# Mutations in a minibinder against urease subunit gamma/beta

The target is urease subunit gamma/beta from Pseudomonadota.

Target sequence: MLLTPTELERLTLYTAAELSRKRRGKGLRLNFPEASALIADEILEGAREGRSVAELIGFGSTILNTDDVMPGVADLLPVLQVEGTFPDGTKLVTVHQPIRPGKLPLAVMPTPGEILSPNSDIQLNNGRPIATLRAINTGDRPVQIGSHYHFFEVNKALDFPRETAFGMHLDIPAGTAVRFEPGELREVQLVQFGGTGDIHGFSGLTNGNLHDPACKRAALERARAQHFKGA

Starting binder sequence: MIKKIERFDFNDPFPLDDLDDGEGHVAEAVLYDEDGEEIDIVIVFYVKKTKKYQMLGEYNGYDYIGVADSIEEAIEKIKKYYS

Co-folded model of the target and the binder:
């Protein structure tokens, strides 16, 4: 039996992924090449099974977490791109932050007073202003807010010091979100938008530059007129 | 200088598909320089209220790039912004 070059490349990836699964099954934390191969293989198998690109994007971030890999591997893989063959053609699956924080408690975790890893990278935001605030969902429906969203303009049922959030977005990994269940209070960290500081769209409250005091005043007036809580 | 743009369309913008205040990602553009280094990722999301596509650059704090009436127009504006 002769294999085409493409078939050989696919089997090479499969072989690397199987070695990675064996090592993971032995309790070894995976290095960068091992983690990459395992995630890519799972995505390509999903494509062969007929799963959609959108489904596989979501799936790709569920395969490994920080408990499964060596320290720093998650940071070395901010984006994984895999070209797969689908029933309707060749498509690219792009997974941002494919290795997410682990959820399993560790028996060797430090005591509550011994924090060895940051829960936030506030100082790593290149000096952009930050704020921390508490927001409560006063509505009867869940609210989910993406990392890119102008927090000042979020759902009017969220109650927080809204002026403090002007010109800011959630300080969380790109492509992720924070969910507020009905009645839920959460503390969040915000960081100022970069670049030019132009803010347009969203709830239509701003449509201007965050560095312009007149823009901020007008946005606050619009938020109050439209009954955005905390404005 | 941008040498290559890779466009990815999302049929179901998974991370953001149930946001009350906006649409999720509908596309992304990954930008590469002449050396093949990734220089930015531009998210393209659809804004229900304005019925327009909006572009933000991830690497510089979601820098505002502009709005467009189609994903094709968004890509052309991204090219101009980074030229």
């Amino acid at each position: 039996m002769l294999l085409t070059p493409t078939e050989l490349e696919r089997l090479t990836l499969y072989t690397a992924a199987e070695l990675s699964r064996k090592r993971r099954g032995k309790g070894l934390r995976l290095n960068f090449p091992e983690a990459s191969a395992l995630i890519a293989d799972e995505i390509l198998e999903g494509a062969r099974e007929g799963r959609s690109v959108a489904e596989l994007i979501g799936f790709g971030s569920t395969i490994l977490n920080t408990d499964d890999v060596m320290p720093g591997v998650a940071d070395l893989l901010p984006v994984l791109q895999v070209e797969g063959t689908f029933p309707d053609g060749t498509k690219l699956v792009t997974v941002h932050q494919p290795i997410r924080p682990g959820k399993l408690p560790l028996a060797v975790m430090p005591t509550p007073g011994e924090i060895l890893s940051p829960n936030s990278d506030i100082q790593l935001n290149n000096g952009r202003p930050i704020a921390t605030l508490r927001a409560i969902n006063t509505g009867d429906r869940p609210v989910q807010i993406g990392s890119h969203y102008h927090f000042f303009e979020v759902n009017k049922a969220l109650d927080f010091p809204r002026e403090t959030a002007f010109g800011m977005h959630l300080d969380i990994p790109a492509g992720t979100a924070v969910r507020f269940e009905p009645g839920e209070l959460r503390e969040v960290q915000l960081v100022q938008f970069g670049g030019t500081g132009d803010i347009h769209g969203f709830s239509g409250l701003t449509n201007g530059n965050l560095h312009d005091p007149a823009c901020k005043r007008a946005a606050l007036e619009r938020a109050r007129a439209q009954h955005f809580k905390g404005a | 200088m941008i040498k290559k743009i890779e466009r990815f369309d999302f049929n179901d913008p998974f991370p953001l598909d149930d946001l009350d205040d906006g649409e999720g990602h509908v596309a992304e553009a990954v930008l590469y320089d002449e050396d093949g280094e990734e220089i930015d990722i531009v998210i393209v999301f659809y804004v229900k209220k304005t019925k327009k596509y909006q572009m933000l650059g991830e690497y510089n704090g979601y820098d505002y790039i502009g709005v467009a009436d189609s994903i094709e127009e968004a890509i052309e504006k991204i090219k101009k912004y980074y030229s």

Every structure and change in binding described here is computed, not measured.

## L19P and K49R

With L19P and K49R, predicted affinity improves over the starting design. Both mutations sit in binder loops. Leu19 rests against target Gln144, whereas Pro19 only grazes target Arg141. Lys49 hydrogen-bonds to the backbone of target Ser203; Arg49 still leans on that serine but bonds to the backbone of neighbouring Phe202.

Proline may stiffen its loop, and arginine offers more hydrogen-bond donors than lysine, but the binder also moves, and neither mutation can be credited alone. Both are carried forward.

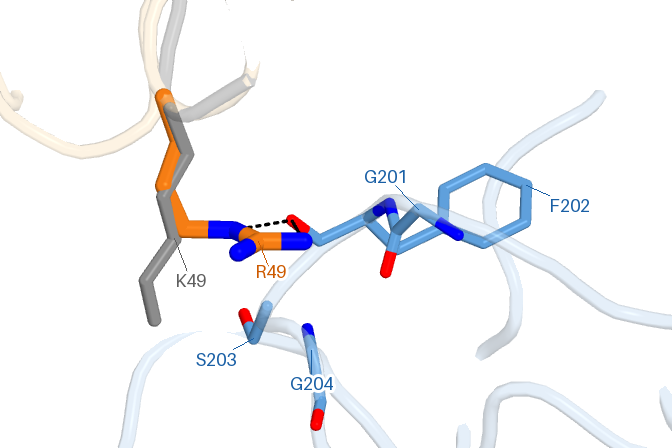
K49R, with the old side chain in gray, the new one in orange, and target residues Gly201 to Gly204 in blue. In every panel, a dashed line is a polar contact in that particular model; the text goes by what most predictions agree on, which may be fewer bonds.

## D63Y

On this prediction, D63Y would make binding far weaker than in the best design so far. Binder Asp63, in strand 5, lies against target Gly195 and hydrogen-bonds to the backbone of target Thr196. The mutant cannot be placed reliably, so its contacts are unknown. A bulky ring probably fits poorly so close to the target's main chain. Asp63 stays.

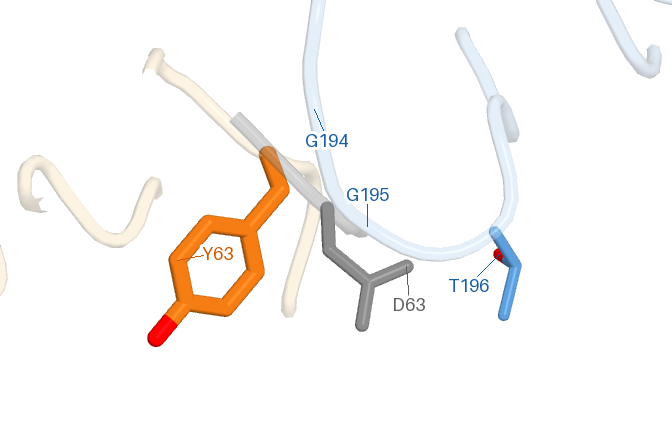
D63Y beside target Gly194, Gly195 and Thr196.

## F14V

With F14V, the modelled complex stays about as stable as that of the best design so far. In a binder loop, Phe14 contacts target Phe32, Gly146, His148 and Ala177, while Val14 merely brushes target Gln144. The binder shifts, and its Glu23 loses a hydrogen bond to target His148 and contact with target Tyr149. The contacts do not explain why these losses cost so little. The mutation is not kept.

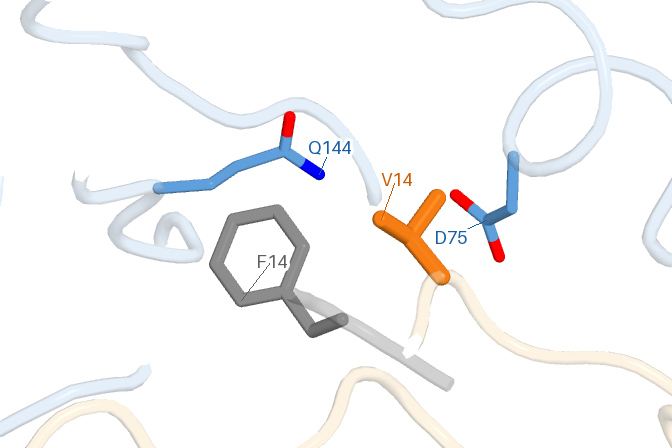
F14V with target Asp75 and Gln144.

## N60Q

The binder with N60Q is expected to bind less tightly than the best design so far. Both residues at this loop position form the same backbone-to-backbone hydrogen bond with target Gly195, a bond that does not directly involve the side chain. In the shifted complex, binder Asp63 even gains a hydrogen bond to target Thr196, so the contacts leave the decline unexplained. Asn60 is retained.

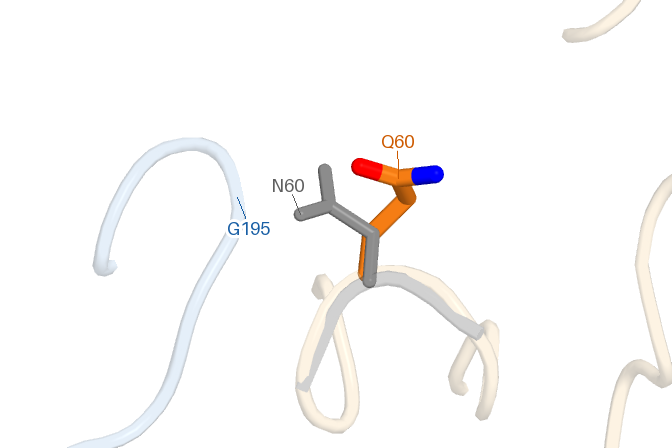
N60Q next to target Gly195.

## Y62V

Versus the best design so far, Y62V is predicted to bind far worse. Binder Tyr62, in strand 5, hydrogen-bonds to target Ser147 and nestles among that serine, His148, His169 and Phe193. No dependable arrangement emerges for the mutant. Valine has neither a broad ring nor a hydroxyl, so it probably cannot fill this partly aromatic, partly polar site. Tyr62 stays.

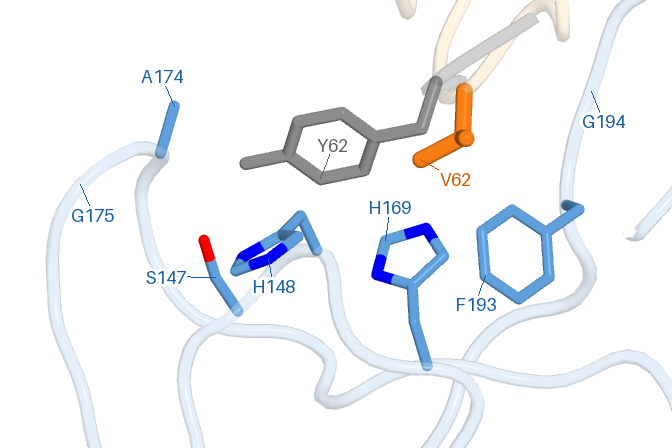
Y62V among target residues including Ser147, His148, His169 and Phe193.

## F8M

For F8M, predicted affinity shows little departure from the best design so far. Binder Phe8, in strand 1, touches target Thr15 and Leu19, while Met8 finds no consistent partner as the binder moves. In the starting design, Phe8 instead meets target Gln81 and Leu92. Such changeable partners suggest that this ring is not an anchor. The mutation is set aside.

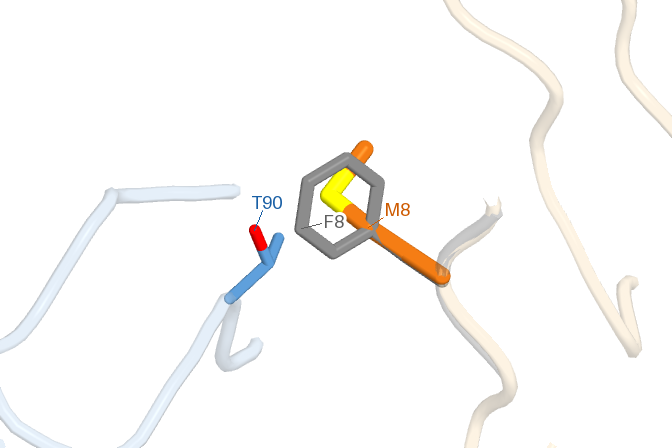
F8M with target Thr90.

## I43H

By this calculation, I43H would make binding stronger than in the best design so far. Binder Ile43, in strand 3, sits against target His148, whereas His43 only skims target Ala174. As the binder resettles, its Glu58 gains contact with Ala174 and its Phe45 loses contact with target Phe202. Since the more polar histidine touches so little, the benefit may come from this repositioning. His43 is carried forward.

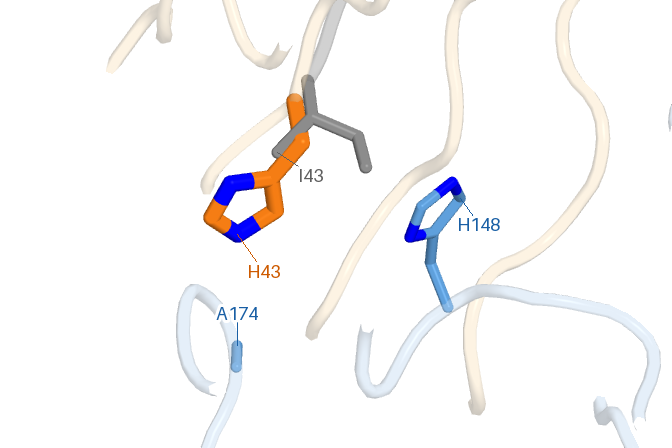
I43H with target His148 and Ala174.

## D17L and D18S

Owing to D17L and D18S, the modelled complex weakens relative to the best design so far. Both binder loop aspartates make only light contact: Asp17 with target Pro142 and Gln144, and Asp18 with target Tyr149, Val154 and Asn155. Their replacements each just reach Gln144, and in the shifted complex binder Tyr62 loses contact with target Ala174.

Removing two negative charges may change how the loop lies, but the two effects cannot be separated. Both aspartates stay.

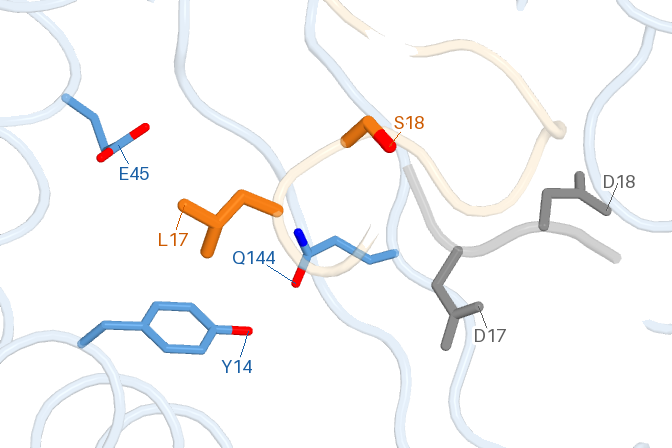
D17L and D18S with target Tyr14, Glu45 and Gln144.

## F14N and F45Y

The binder with F14N and F45Y is expected to hold the target far less tightly than the best design so far. Beforehand, binder Phe14 lies against target Gln144 and Ala177, and binder Phe45, in strand 3, against target His148. The mutant has no trustworthy placement.

Tyrosine's added hydroxyl might crowd His148, or asparagine might alter the loop. The earlier tolerance of valine at position 14 casts some suspicion on F45Y, but neither mutation is tested alone. Neither is kept.

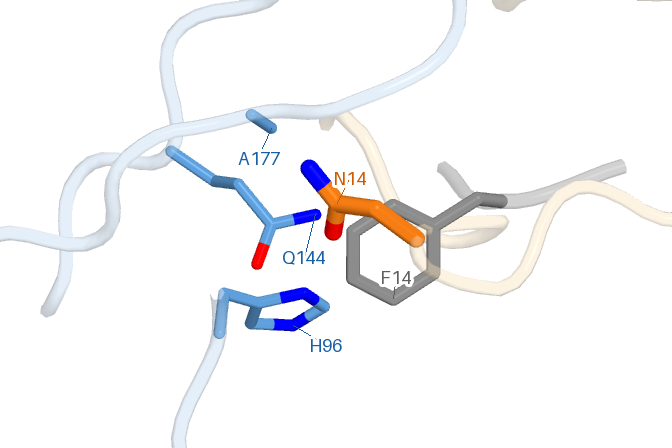
F14N with target His96, Gln144 and Ala177.

## H43V

Compared with the best design so far, H43V binds worse in the prediction. It trades a glancing contact with target Ala174 for one with target His148. The binder moves, bringing its Asp17, Glu23 and Phe45 against target Arg141, His148 and Phe202, respectively. However, binder Arg49 loses hydrogen bonds to the backbone of target Gly201 and Phe202, and binder Leu56 leaves His148.

Histidine thus outperforms both isoleucine and valine, perhaps because these branched hydrophobic residues favor a less useful orientation of the binder. His43 stays.

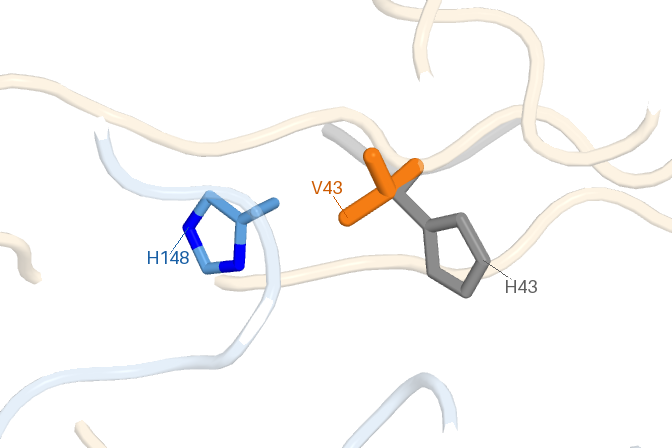
H43V beside target His148.

## V47N

For V47N, computed affinity rises above that of the best design so far. Binder Val47, in strand 3, has no lasting contact with the target. Asn47 hydrogen-bonds to the backbone of target Phe202 as the binder adjusts its position. Its amide can pair with main-chain groups as valine's hydrocarbon side chain cannot, which plausibly explains the gain. Asn47 is carried forward.

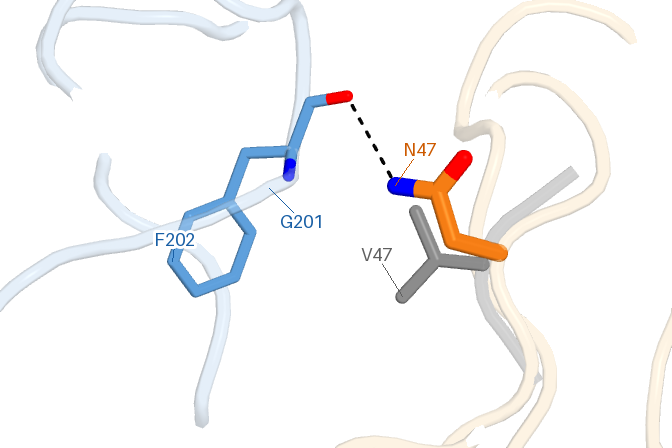
V47N beside target Gly201 and Phe202.

## E6S and D18L

On this prediction, E6S and D18L would leave binding far weaker than in the best design so far. Binder Glu6, in strand 1, has no regular target partner, and binder Asp18 lightly touches target Pro142, Val143 and Gln144. The mutant's position is too uncertain to assign contacts.

Leucine may suit the polar loop poorly, but these sparse contacts do not explain so large a loss, and E6S may contribute. Both mutations are dropped.

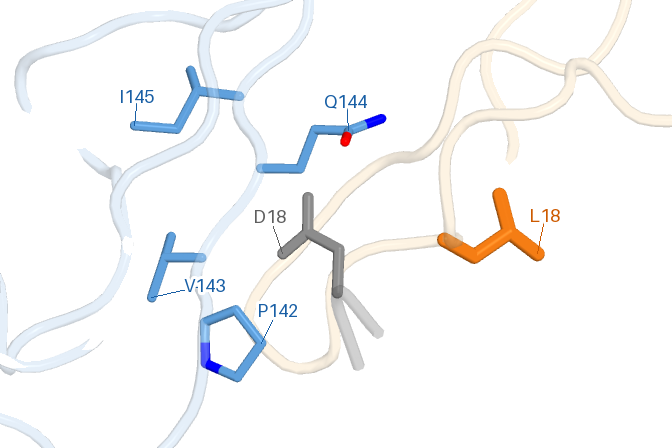
D18L with target Pro142, Val143, Gln144 and Ile145.

## Y59E

Owing to Y59E, the complex is predicted to weaken relative to the best design so far. Neither tyrosine nor glutamate at this binder loop position keeps in touch with the target, so direct contacts offer no explanation. The binder does shift, and another negative charge beside its Glu58 might disturb the loop leading into strand 5. Tyr59 is retained.

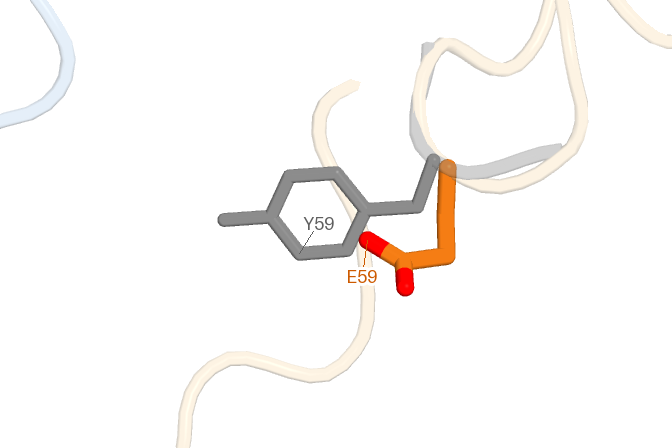
Y59E, with no target residue near enough to be drawn.

## E58N and D63A

The binder with E58N and D63A is expected to bind far less tightly than the best design so far. In the shifted complex, loop residue 58 goes from resting on target Ala174 to scarcely reaching it. Binder Ala63 only brushes target Gly194 and Gly195 and lacks aspartate's hydrogen bond to the backbone of target Thr196.

Together with D63Y, this suggests that position 63 needs a compact hydrogen-bond acceptor, although E58N may share the responsibility. Neither mutation is kept.

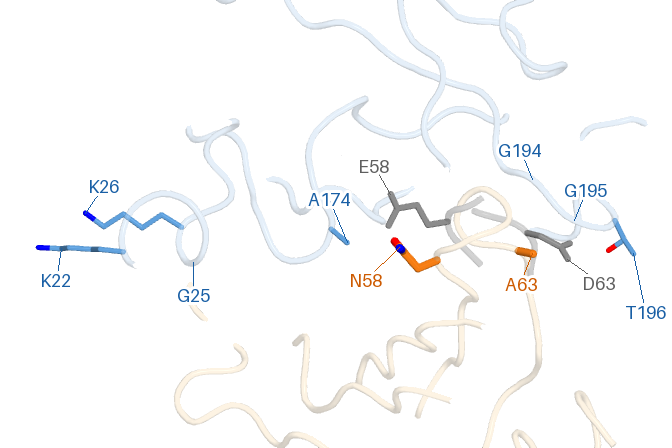
E58N and D63A with target residues including Ala174, Gly194, Gly195 and Thr196.

## F14E

Versus the best design so far, F14E is predicted to bind far better. By this stage binder Phe14 has no stable target contact, and Glu14 only grazes target Ser52 and Gln144. The larger change lies along the loop: as the binder moves, its Asp17 gains a backbone-to-backbone hydrogen bond with Gln144, and both packs against and hydrogen-bonds to target Tyr149. Binder Glu23 loses contact with target Phe202.

Glutamate may favor solvent exposure and let the loop settle differently. Simply removing the ring may not suffice, since in earlier backgrounds valine changes little and asparagine, paired with F45Y, fares far worse. Glu14 is kept.

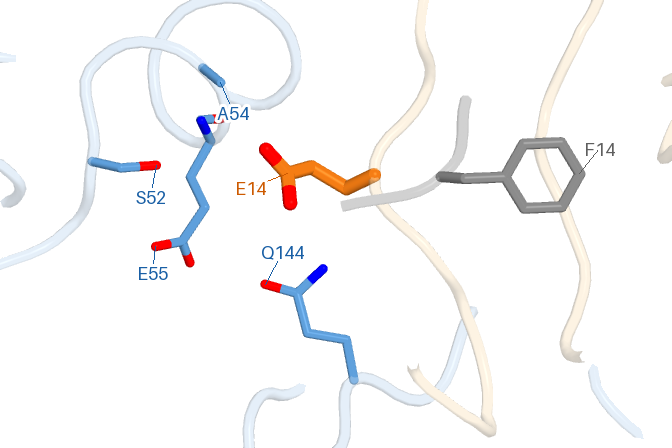
F14E with target Ser52, Ala54, Glu55 and Gln144.

## The final design and what the target favors

The best design overall carries F14E, L19P, I43H, V47N and K49R. It is predicted to bind far better than the starting design, and its interface is modelled with confidence.

Final binder sequence: MIKKIERFDFNDPEPLDDPDDGEGHVAEAVLYDEDGEEIDIVHVFYNKRTKKYQMLGEYNGYDYIGVADSIEEAIEKIKKYYS

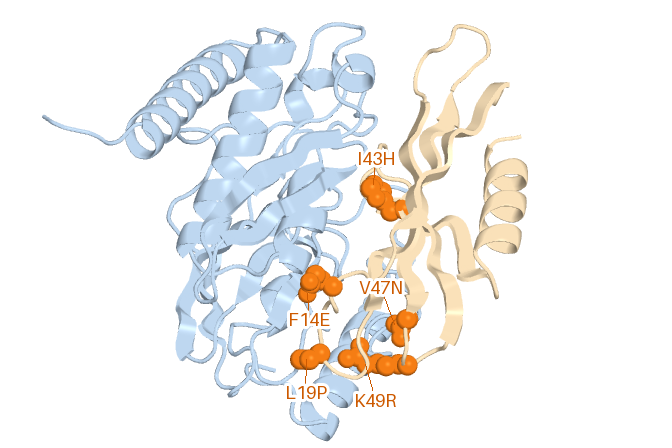
The final complex, with the target in pale blue, the binder in pale orange, and side chains that differ from the start as orange spheres.

The predictions favor a binder anchored by strand 5 and the loop before it. Position 62 suits a hydroxyl-bearing aromatic ring against target Ser147, His148, His169 and Phe193, and position 63 suits aspartate beside the backbone of target Thr196. Binder Asn60 and Gly61 pair through their main chain with target Gly195 and Gly194, while binder Tyr64 covers target Asp198 and His200.

Elsewhere, the binder's hydrophobic Phe45 and Leu56 meet target His148, and its polar Asn47, Arg49 and Gln54 bond to the target backbone at Phe202 or His200. An acidic binder loop completes the interface: Asp17 engages target Gln144, Tyr149 and Asn155, Asp18 bonds to that same asparagine, and Asp20 forms a salt bridge with target Arg141. Glutamate at binder position 14 and histidine at 43 are also favored, apparently through indirect effects.

The predictions argue against shrinking Tyr62, replacing Asp63, lengthening Asn60, or placing glutamate at 59 or a branched hydrophobic residue at 43. Changes to binder Asp17, Asp18, Phe45 and Glu58 also call for caution, though that evidence comes only from paired mutations.